The surface our binder covers on Cas1, a bacterial CRISPR-associated protein, is built mostly from helices, with aromatic and aliphatic side chains lying among charged ones. Against it sits a helical minibinder of 68 residues.

Here is the target: MRFRGRSRRPPLDPVNALLSFLYTLLTHDCRSAAEAVGLDPAVGFLHRDRPGRPSLALDLMEELRPVLADRLALSLINRRQLGARDFETRDGGAVTMTDDGRRTLLTAWQARKREELVHPFLGEKAPLGLVPYIQAQMLSRHLRGDLDAYPPWFWR

And here is the starting binder: MKMTYAERKMEYYYRKMGRAKPSEFLYYWMQAADYFNEAYVMADDQDRVERIMRRSSRWALRAYRRNN

This is the structural model for those sequences.
């Protein structure tokens, strides 16, 4: 098996098509969480003049990507909950998911968000679906000076 | 373009966030996020996807402004 680095755009294989979908869902949840706590999710409006700084929503997504997206994608493929019939190759070579594939994905994503894990900083269980909000809230408090440091999610 | 059920519920919960007491806010946020996920995943054309993305951002900002 040859290593092929991740497709940039458009997705050229099923794993990258699945990851692209999950990353969009996660990025939106992170964006919505930032907005809900009064942060500009494109922080780039406030920090766009700083070279190399990604948007706040993307920063939060990158923290949470392994636990909320990458592992779920691998589990769906490795446990054969999604298979070749759940993907189509379009004109131009892009790979997309079928209607049934997307329904399976949605169900799995929602179940993943209801799983509880111990928050590394708070020491308490929380549903994974709340973690974007919790992280955004802690970031907001840090920026206001109510918290000495932002405790990023260190997912082991 | 007529909104799907999931799109209407997404917007409904963003409106509730805008008037939410502190004890209600997290529940409404989770509901809005979940209905966005459903609306986005089940969208069947690019125009609907773009509408969903645009509307969710607009409503989230509106909810923040009203609550603050």
């Amino acid at each position: 098996m040859r290593f092929r680095g991740r497709s940039r755009r458009p997705p050229l294989d099923p794993v990258n098509a699945l990851l692209s979908f999950l990353y969009t869902l996660l990025t939106h949840d992170c964006r919505s969480a930032a907005e809900a706590v009064g942060l500009d999710p494109a922080v780039g409006f406030l920090h766009r003049d700083r070279p190399g700084r990604p948007s706040l929503a993307l920063d939060l997504m990158e923290e949470l990507r392994p636990v909320l997206a990458d592992r779920l994608a691998l589990s769906l493929i490795n446990r054969r909950q999604l298979g070749a019939r759940d993907f189509e190759t379009r004109d131009g070579g892009a790979v997309t998911m079928t209607d049934d594939g997307r329904r399976t994905l949605l169900t799995a994503w929602q179940a993943r968000k209801r799983e509880e894990l111990v928050h590394p900083f708070l020491g308490e269980k929380a549903p994974l679906g709340l973690v974007p909000y919790i992280q955004a809230q802690m970031l907001s408090r840090h920026l206001r000076g109510d918290l000495d440091a932002y405790p990023p999610w260190f997912w082991r | 373009m007529k909104m799907t059920y999931a799109e209407r519920k997404m917007e409904y919960y963003y409106r509730k966030m805008g008037r939410a007491k502190p004890s209600e806010f997290l529940y409404y946020w989770m509901q809005a996020a979940d209905y966005f996920n459903e609306a986005y995943v089940m969208a069947d054309d690019q125009d609907r996807v773009e509408r969903i993305m645009r509307r969710s951002s607009r409503w989230a900002l509106r909810a923040y402004r009203r609550n603050n």

Every structure and every verdict on binding comes from computation, with nothing measured. We compare each mutant with the baseline, meaning the best design so far.

We begin with Y40I, on the binder's second helix, where Tyr40 rests against the target's Phe21, Thr24 and Leu25. Note that this replacement weakens predicted affinity, so the baseline stays. Isoleucine finds no steady partner, probably because its short, branched side chain cannot span the patch that the ring covers.

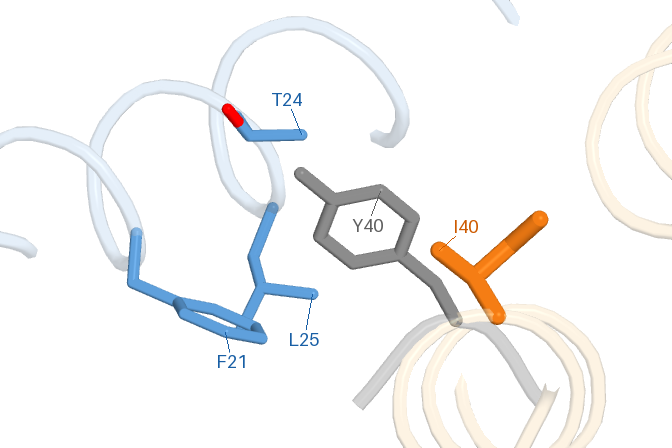
Y40I beside target Phe21, Thr24 and Leu25, with the old side chain in gray, the new one in orange and the target's residues in blue. These views use one predicted model apiece and draw its polar contacts as dashes; the text counts only contacts that most of the models share.

On the third helix, S57D replaces a serine that only grazes the target's Arg31 and Glu35. Consider the result: it tends to improve modelled binding, and we carry it forward. Asp57 lies against Glu35, while binder Met53 takes over from Ser56 in touching target His28. Two neighboring negative charges should repel, so the contacts do not readily explain the gain.

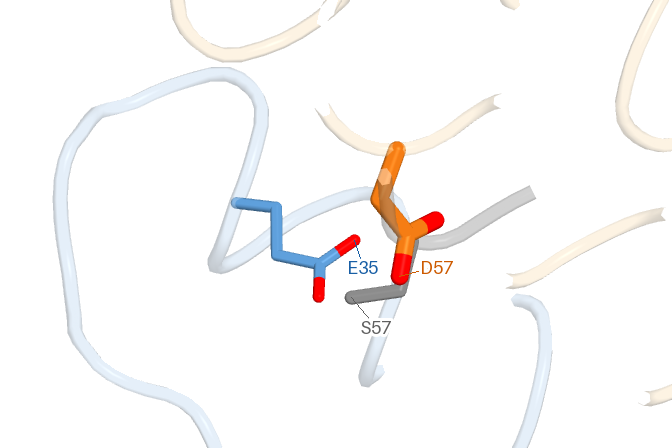
S57D beside target Glu35, with the old binder laid onto the new pose.

Now we try Y40I with Asp57 in place, the tyrosine again covering target Phe21, Thr24 and Leu25. This mutant's predicted grip is looser than the baseline's. Ile40 reaches only Leu25, which again suggests too little coverage.

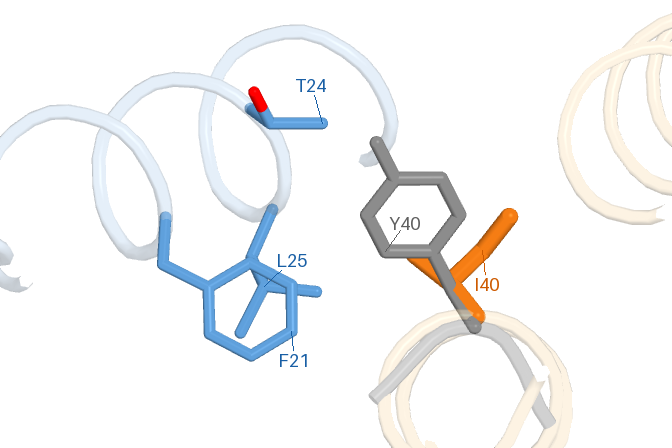
Y40I with target Phe21, Thr24 and Leu25.

N37I changes an asparagine that sits against the target's Leu25 and Trp109 and hydrogen-bonds to Trp109 and Lys113. Following this replacement, the target is expected to be bound far worse than by the baseline. There is no reliable pose to inspect, but an isoleucine side chain cannot make those hydrogen bonds, and their loss is a likely cause.

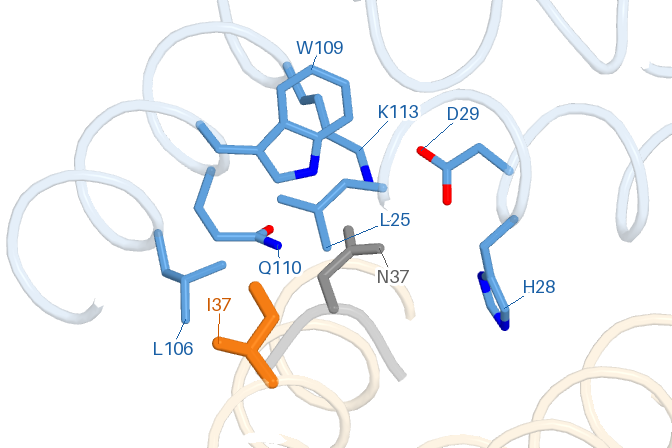
N37I among target Leu25, His28, Asp29, Leu106, Trp109, Gln110 and Lys113.

Next door, F36Q replaces a ring that leans on the target's His28. Note that predicted affinity falls sharply. The mutant cannot be placed with confidence, so we can only infer that flexible, polar glutamine is a poor substitute for a flat face against the histidine.

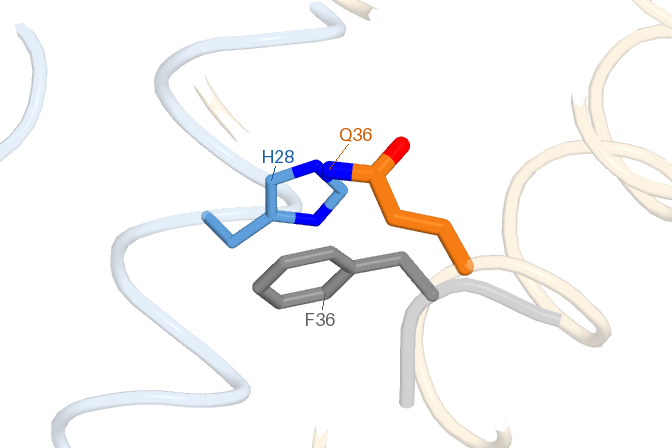
F36Q beside target His28, with the mutant laid onto the earlier design's pose.

The binder's Trp29 hydrogen-bonds to target Ser32 and nestles against Ser32, Ala33, Leu130 and Tyr133. Consider W29F, which tends to worsen computed binding. Phenylalanine still touches Ser32, Ala33 and Tyr133, but gives up Leu130 and the hydrogen bond. The larger indole ring and its NH may both matter here.

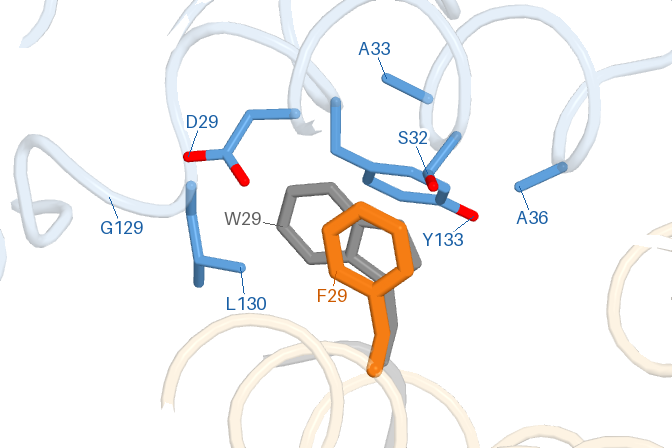
W29F among target Asp29, Ser32, Ala33, Ala36, Gly129, Leu130 and Tyr133.

A43S takes us to a binder loop, where alanine just brushes the target's Arg102. The modelled grip is about as tight as before, and we keep the baseline. Serine makes no lasting contact, so its hydroxyl seems to have little to offer the target.

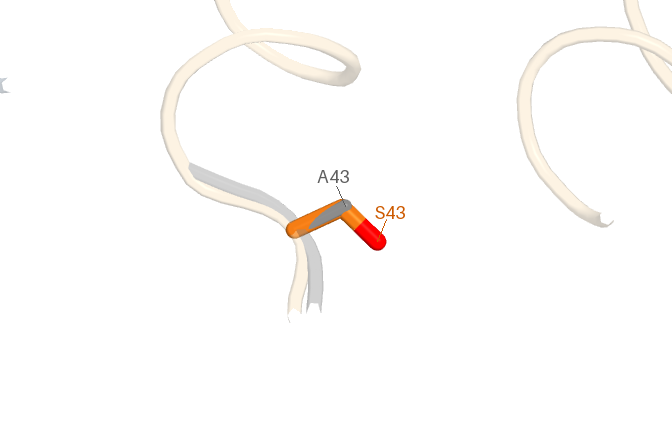
A43S, with no target residue close enough to be drawn.

F25R+D34S makes two replacements on the second helix. Phe25 touches the target's Ala36 and Tyr133, and Asp34 forms a salt bridge with its Lys113. With this pair, the target is predicted to be bound better, and the mutant becomes our baseline. Arg25 keeps only Ala36, and Ser34 makes a backbone hydrogen bond to target Gln110. The pose shifts, bringing binder Tyr14 against target His28 and Ser32, and binder Met17 against Ala36. That extra packing by the first helix may explain the gain, though we cannot credit either replacement alone.

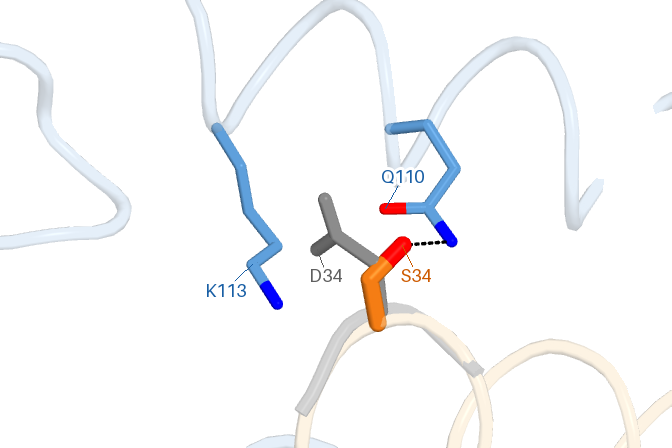
D34S with target Gln110 and Lys113.

Next is Y40V. In this baseline, Tyr40 covers target Phe21, Thr24 and Leu25, and also meets Arg6 through packing and a backbone hydrogen bond. Note that valine greatly weakens predicted affinity. It retains Phe21 and Leu25 but loses Thr24 and Arg6, so being hydrophobic is apparently not enough at this position.

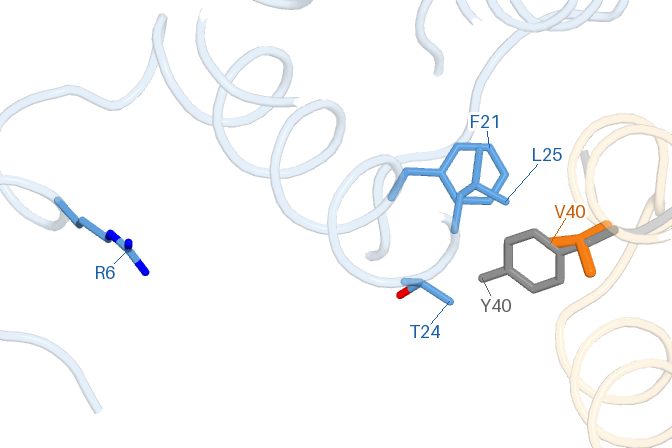
Y40V with target Arg6, Phe21, Thr24 and Leu25.

Now we change that same tyrosine together with the binder's Ala60, which scarcely reaches target Glu35. Consider Y40N+A60K, which makes modelled binding much worse. No trustworthy pose emerges. Losing the ring would fit what we have seen at position 40, but the lysine may share the blame.

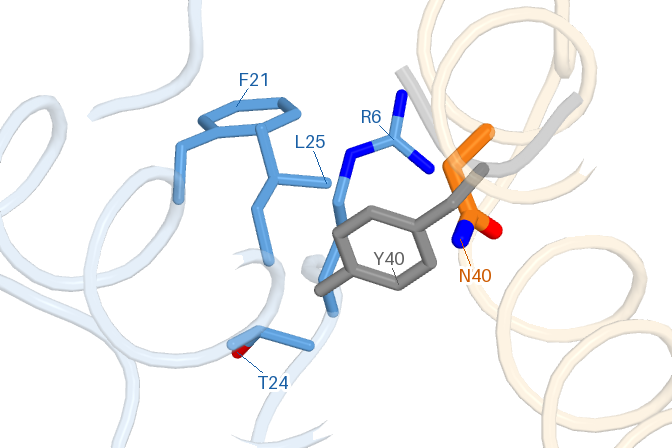
Y40N with target Arg6, Phe21, Thr24 and Leu25, the mutant laid onto the earlier design's pose.

In F36V+Q46M, we replace the ring resting on target His28 and a third-helix glutamine that skims target Phe3 and Gly5. This mutant's computed grip is far looser than the baseline's. Met46 gains packing against the target's Phe21 and Arg102, but Val36 hardly meets His28, and binder Tyr14 loses its hold on His28 and Ser32. Uncovering the histidine is a plausible cause, in line with F36Q, although the two replacements are not separated here.

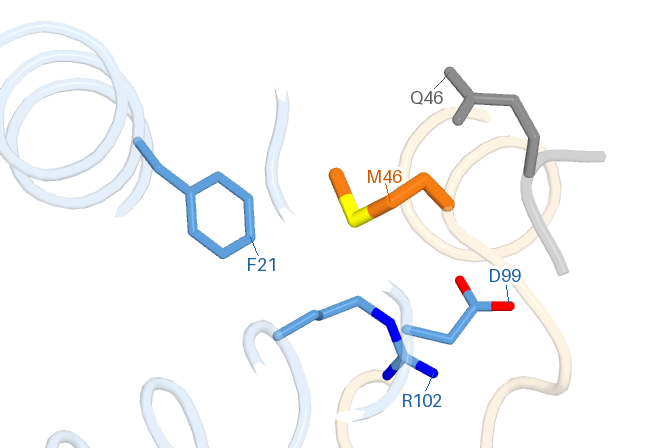
Q46M with target Phe21, Asp99 and Arg102, the old binder laid onto the new pose.

N37L returns us to the asparagine, which now hydrogen-bonds to the target's Asp29, Trp109 and Lys113 while touching Leu25 and Trp109. After this replacement, the target is expected to be held much more weakly. Leucine fits against target Leu25, Leu106 and Trp109 but makes none of the hydrogen bonds. Added grease evidently does not pay for leaving those polar groups without their partner.

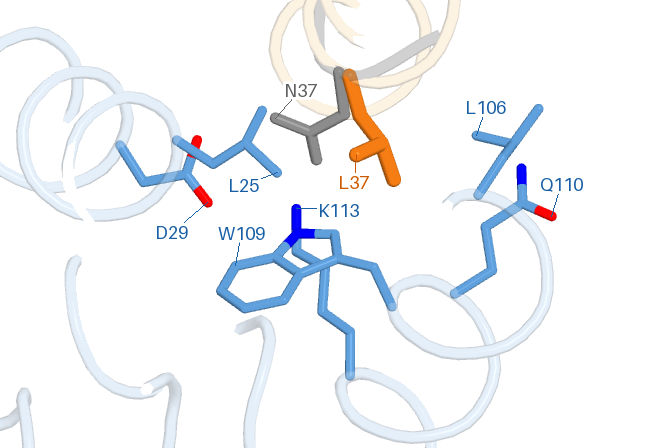
N37L among target Leu25, Asp29, Leu106, Trp109, Gln110 and Lys113.

We turn to W29Y+A43S. Trp29 currently contacts target Asp29, Ser32, Ala33, Pro132 and Tyr133, with its hydrogen bond to Ser32, and Ala43 has a backbone hydrogen bond to target Arg6. Note that the pair lowers predicted affinity by a large margin. Tyr29 bonds to the backbone of Asp29 instead and loses Pro132, while Ser43 loses Arg6 and only grazes target Arg102. Since A43S was about neutral earlier, suspicion falls on the missing indole, but that comparison used a different baseline.

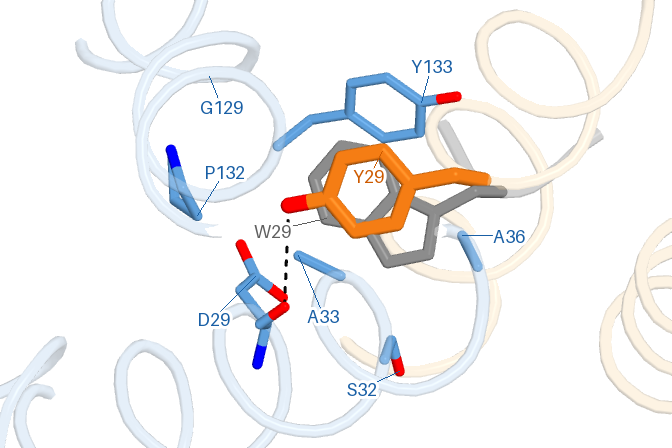
W29Y among target Asp29, Ser32, Ala33, Ala36, Gly129, Pro132 and Tyr133.

The binder's Arg25 touches target Ala36, and its Asn37 bonds to target Asp29, Trp109 and Lys113. Consider R25F+N37D, which tends to leave predicted binding alone, so the baseline stands. Phe25 regains target Tyr133. Asp37 keeps the bond to Trp109 and forms a salt bridge with Lys113, but sits near the like charge of Asp29. Preserving asparagine's shape and some of its polar contacts may be enough, though the two replacements could also be offsetting each other.

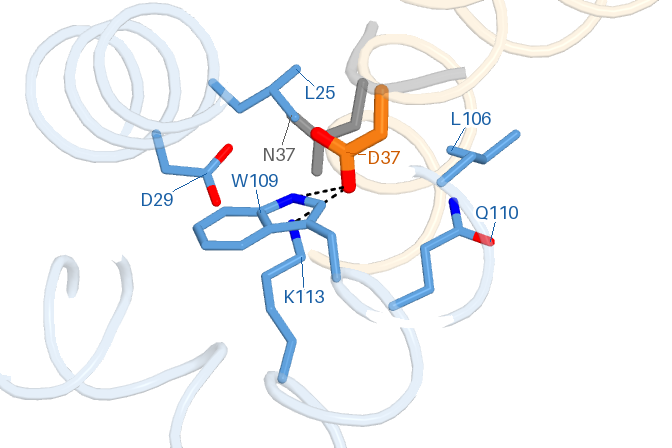
N37D among target Leu25, Asp29, Leu106, Trp109, Gln110 and Lys113.

E38D+Y40R changes a glutamate lying against target Leu106, along with the tyrosine over target Arg6, Phe21, Thr24 and Leu25. The predicted grip is much looser than before, and we get no dependable pose. Arginine would bring positive charge to a largely nonpolar patch beside Arg6, and aspartate might fall short of Leu106. Either could contribute.

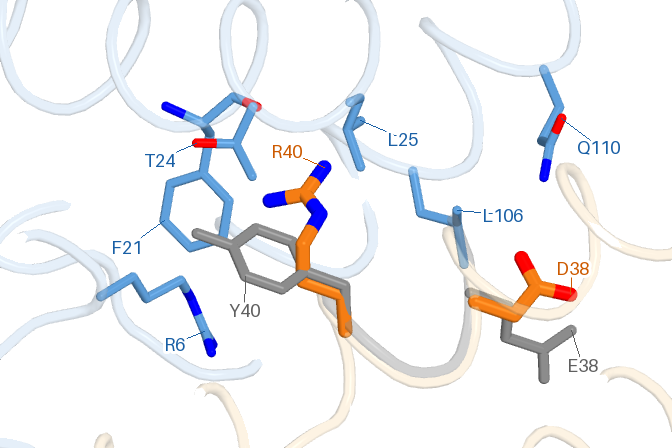
E38D+Y40R with target Arg6, Phe21, Thr24, Leu25, Leu106 and Gln110, the mutant laid onto the earlier design's pose.

Y40K changes only the tyrosine on that same patch. Following this replacement, the target is predicted to be bound far worse than by the baseline. The pose is too uncertain to give us contacts. Lysine has length, but presumably its narrow chain and charged tip cannot do the work of a broad ring.

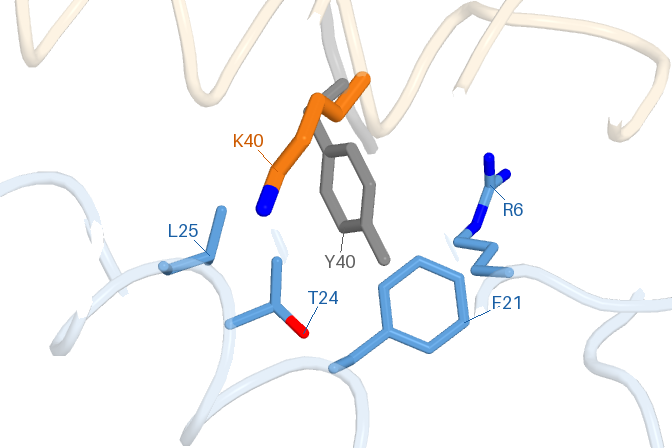
Y40K with target Arg6, Phe21, Thr24 and Leu25, the mutant laid onto the earlier design's pose.

D57S puts the starting serine back where aspartate now forms a salt bridge with the target's Arg31. Note that this improves predicted affinity, and we carry it forward. Ser57 hydrogen-bonds to target Glu35. Elsewhere, binder Tyr27 and Met30 pick up target Leu130 and Lys113 respectively, and binder Tyr14 moves its hydrogen bond from His28 to Ser32. The opposite replacement helped earlier, so the preference here seems to depend on the rest of the binder, perhaps through the shift in pose that came with F25R+D34S.

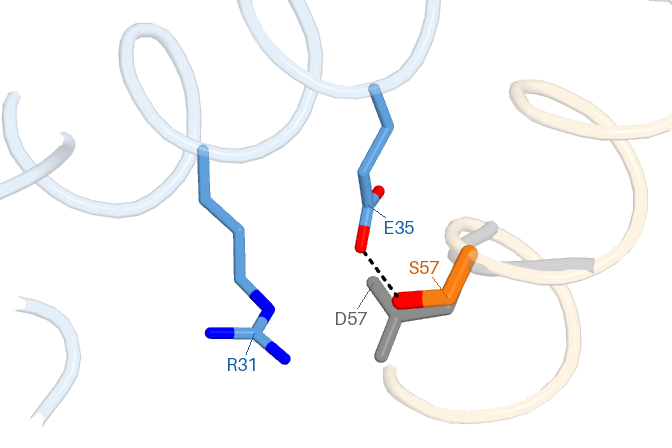
D57S with target Arg31 and Glu35, the old binder laid onto the new pose.

Back on the second helix, Trp29 still bonds to target Ser32 and lies among Asp29, Ala33, Pro132 and Tyr133. Consider W29V, which greatly worsens modelled binding. The pose shifts, and valine touches target Ser32, Ala36 and Tyr133 with no hydrogen bond. Binder Tyr27 loses Leu130, and Met30 and Ser34 lose contacts with Lys113, suggesting that the tryptophan helps seat this whole stretch of helix.

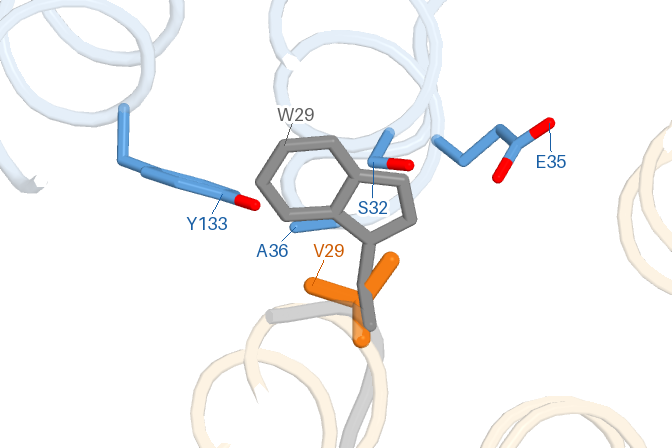
W29V with target Ser32, Glu35, Ala36 and Tyr133, the old binder laid onto the new pose.

The best design of the series is therefore the baseline we reached with D57S. Because position 57 has come full circle, it differs from the start only by F25R+D34S. It is predicted to bind far better than the start, with a confidently modelled interface.

Here is its sequence: MKMTYAERKMEYYYRKMGRAKPSERLYYWMQAASYFNEAYVMADDQDRVERIMRRSSRWALRAYRRNN

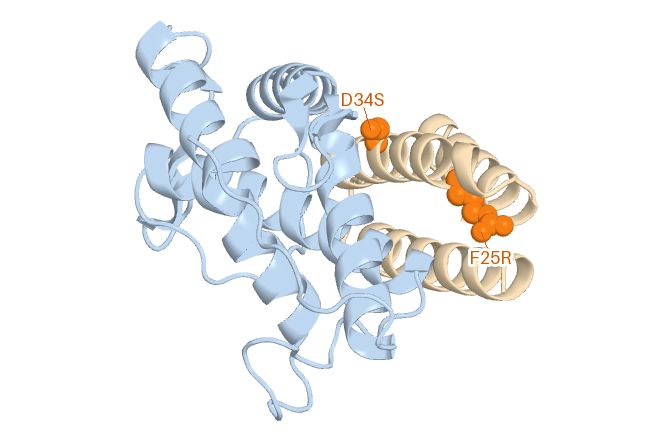
The whole final complex, with the target in pale blue, the binder in pale orange and the side chains of F25R+D34S as orange spheres.

So what does this target want from a binder? The predictions favor an interface carried by the second helix, with three aromatic side chains and a compact polar one. They favor tryptophan at binder position 29, bonding to target Ser32 and reaching Tyr133; phenylalanine at 36, against target His28; and tyrosine at 40, across target Phe21, Thr24 and Leu25. At 37 they favor asparagine, bonding to target Asp29, Trp109 and Lys113, with aspartate tolerated in the one pairing tried. Binder Met30 and Val41 add broad nonpolar contact, though no mutant tests them.

Around that core, the predictions favor Arg25 and Ser34 taken together and, in their company, serine at 57. What they steer us away from is trading any of the three rings for a smaller or nonaromatic side chain, putting positive charge at 40, or filling the polar site at 37 with a purely hydrophobic residue.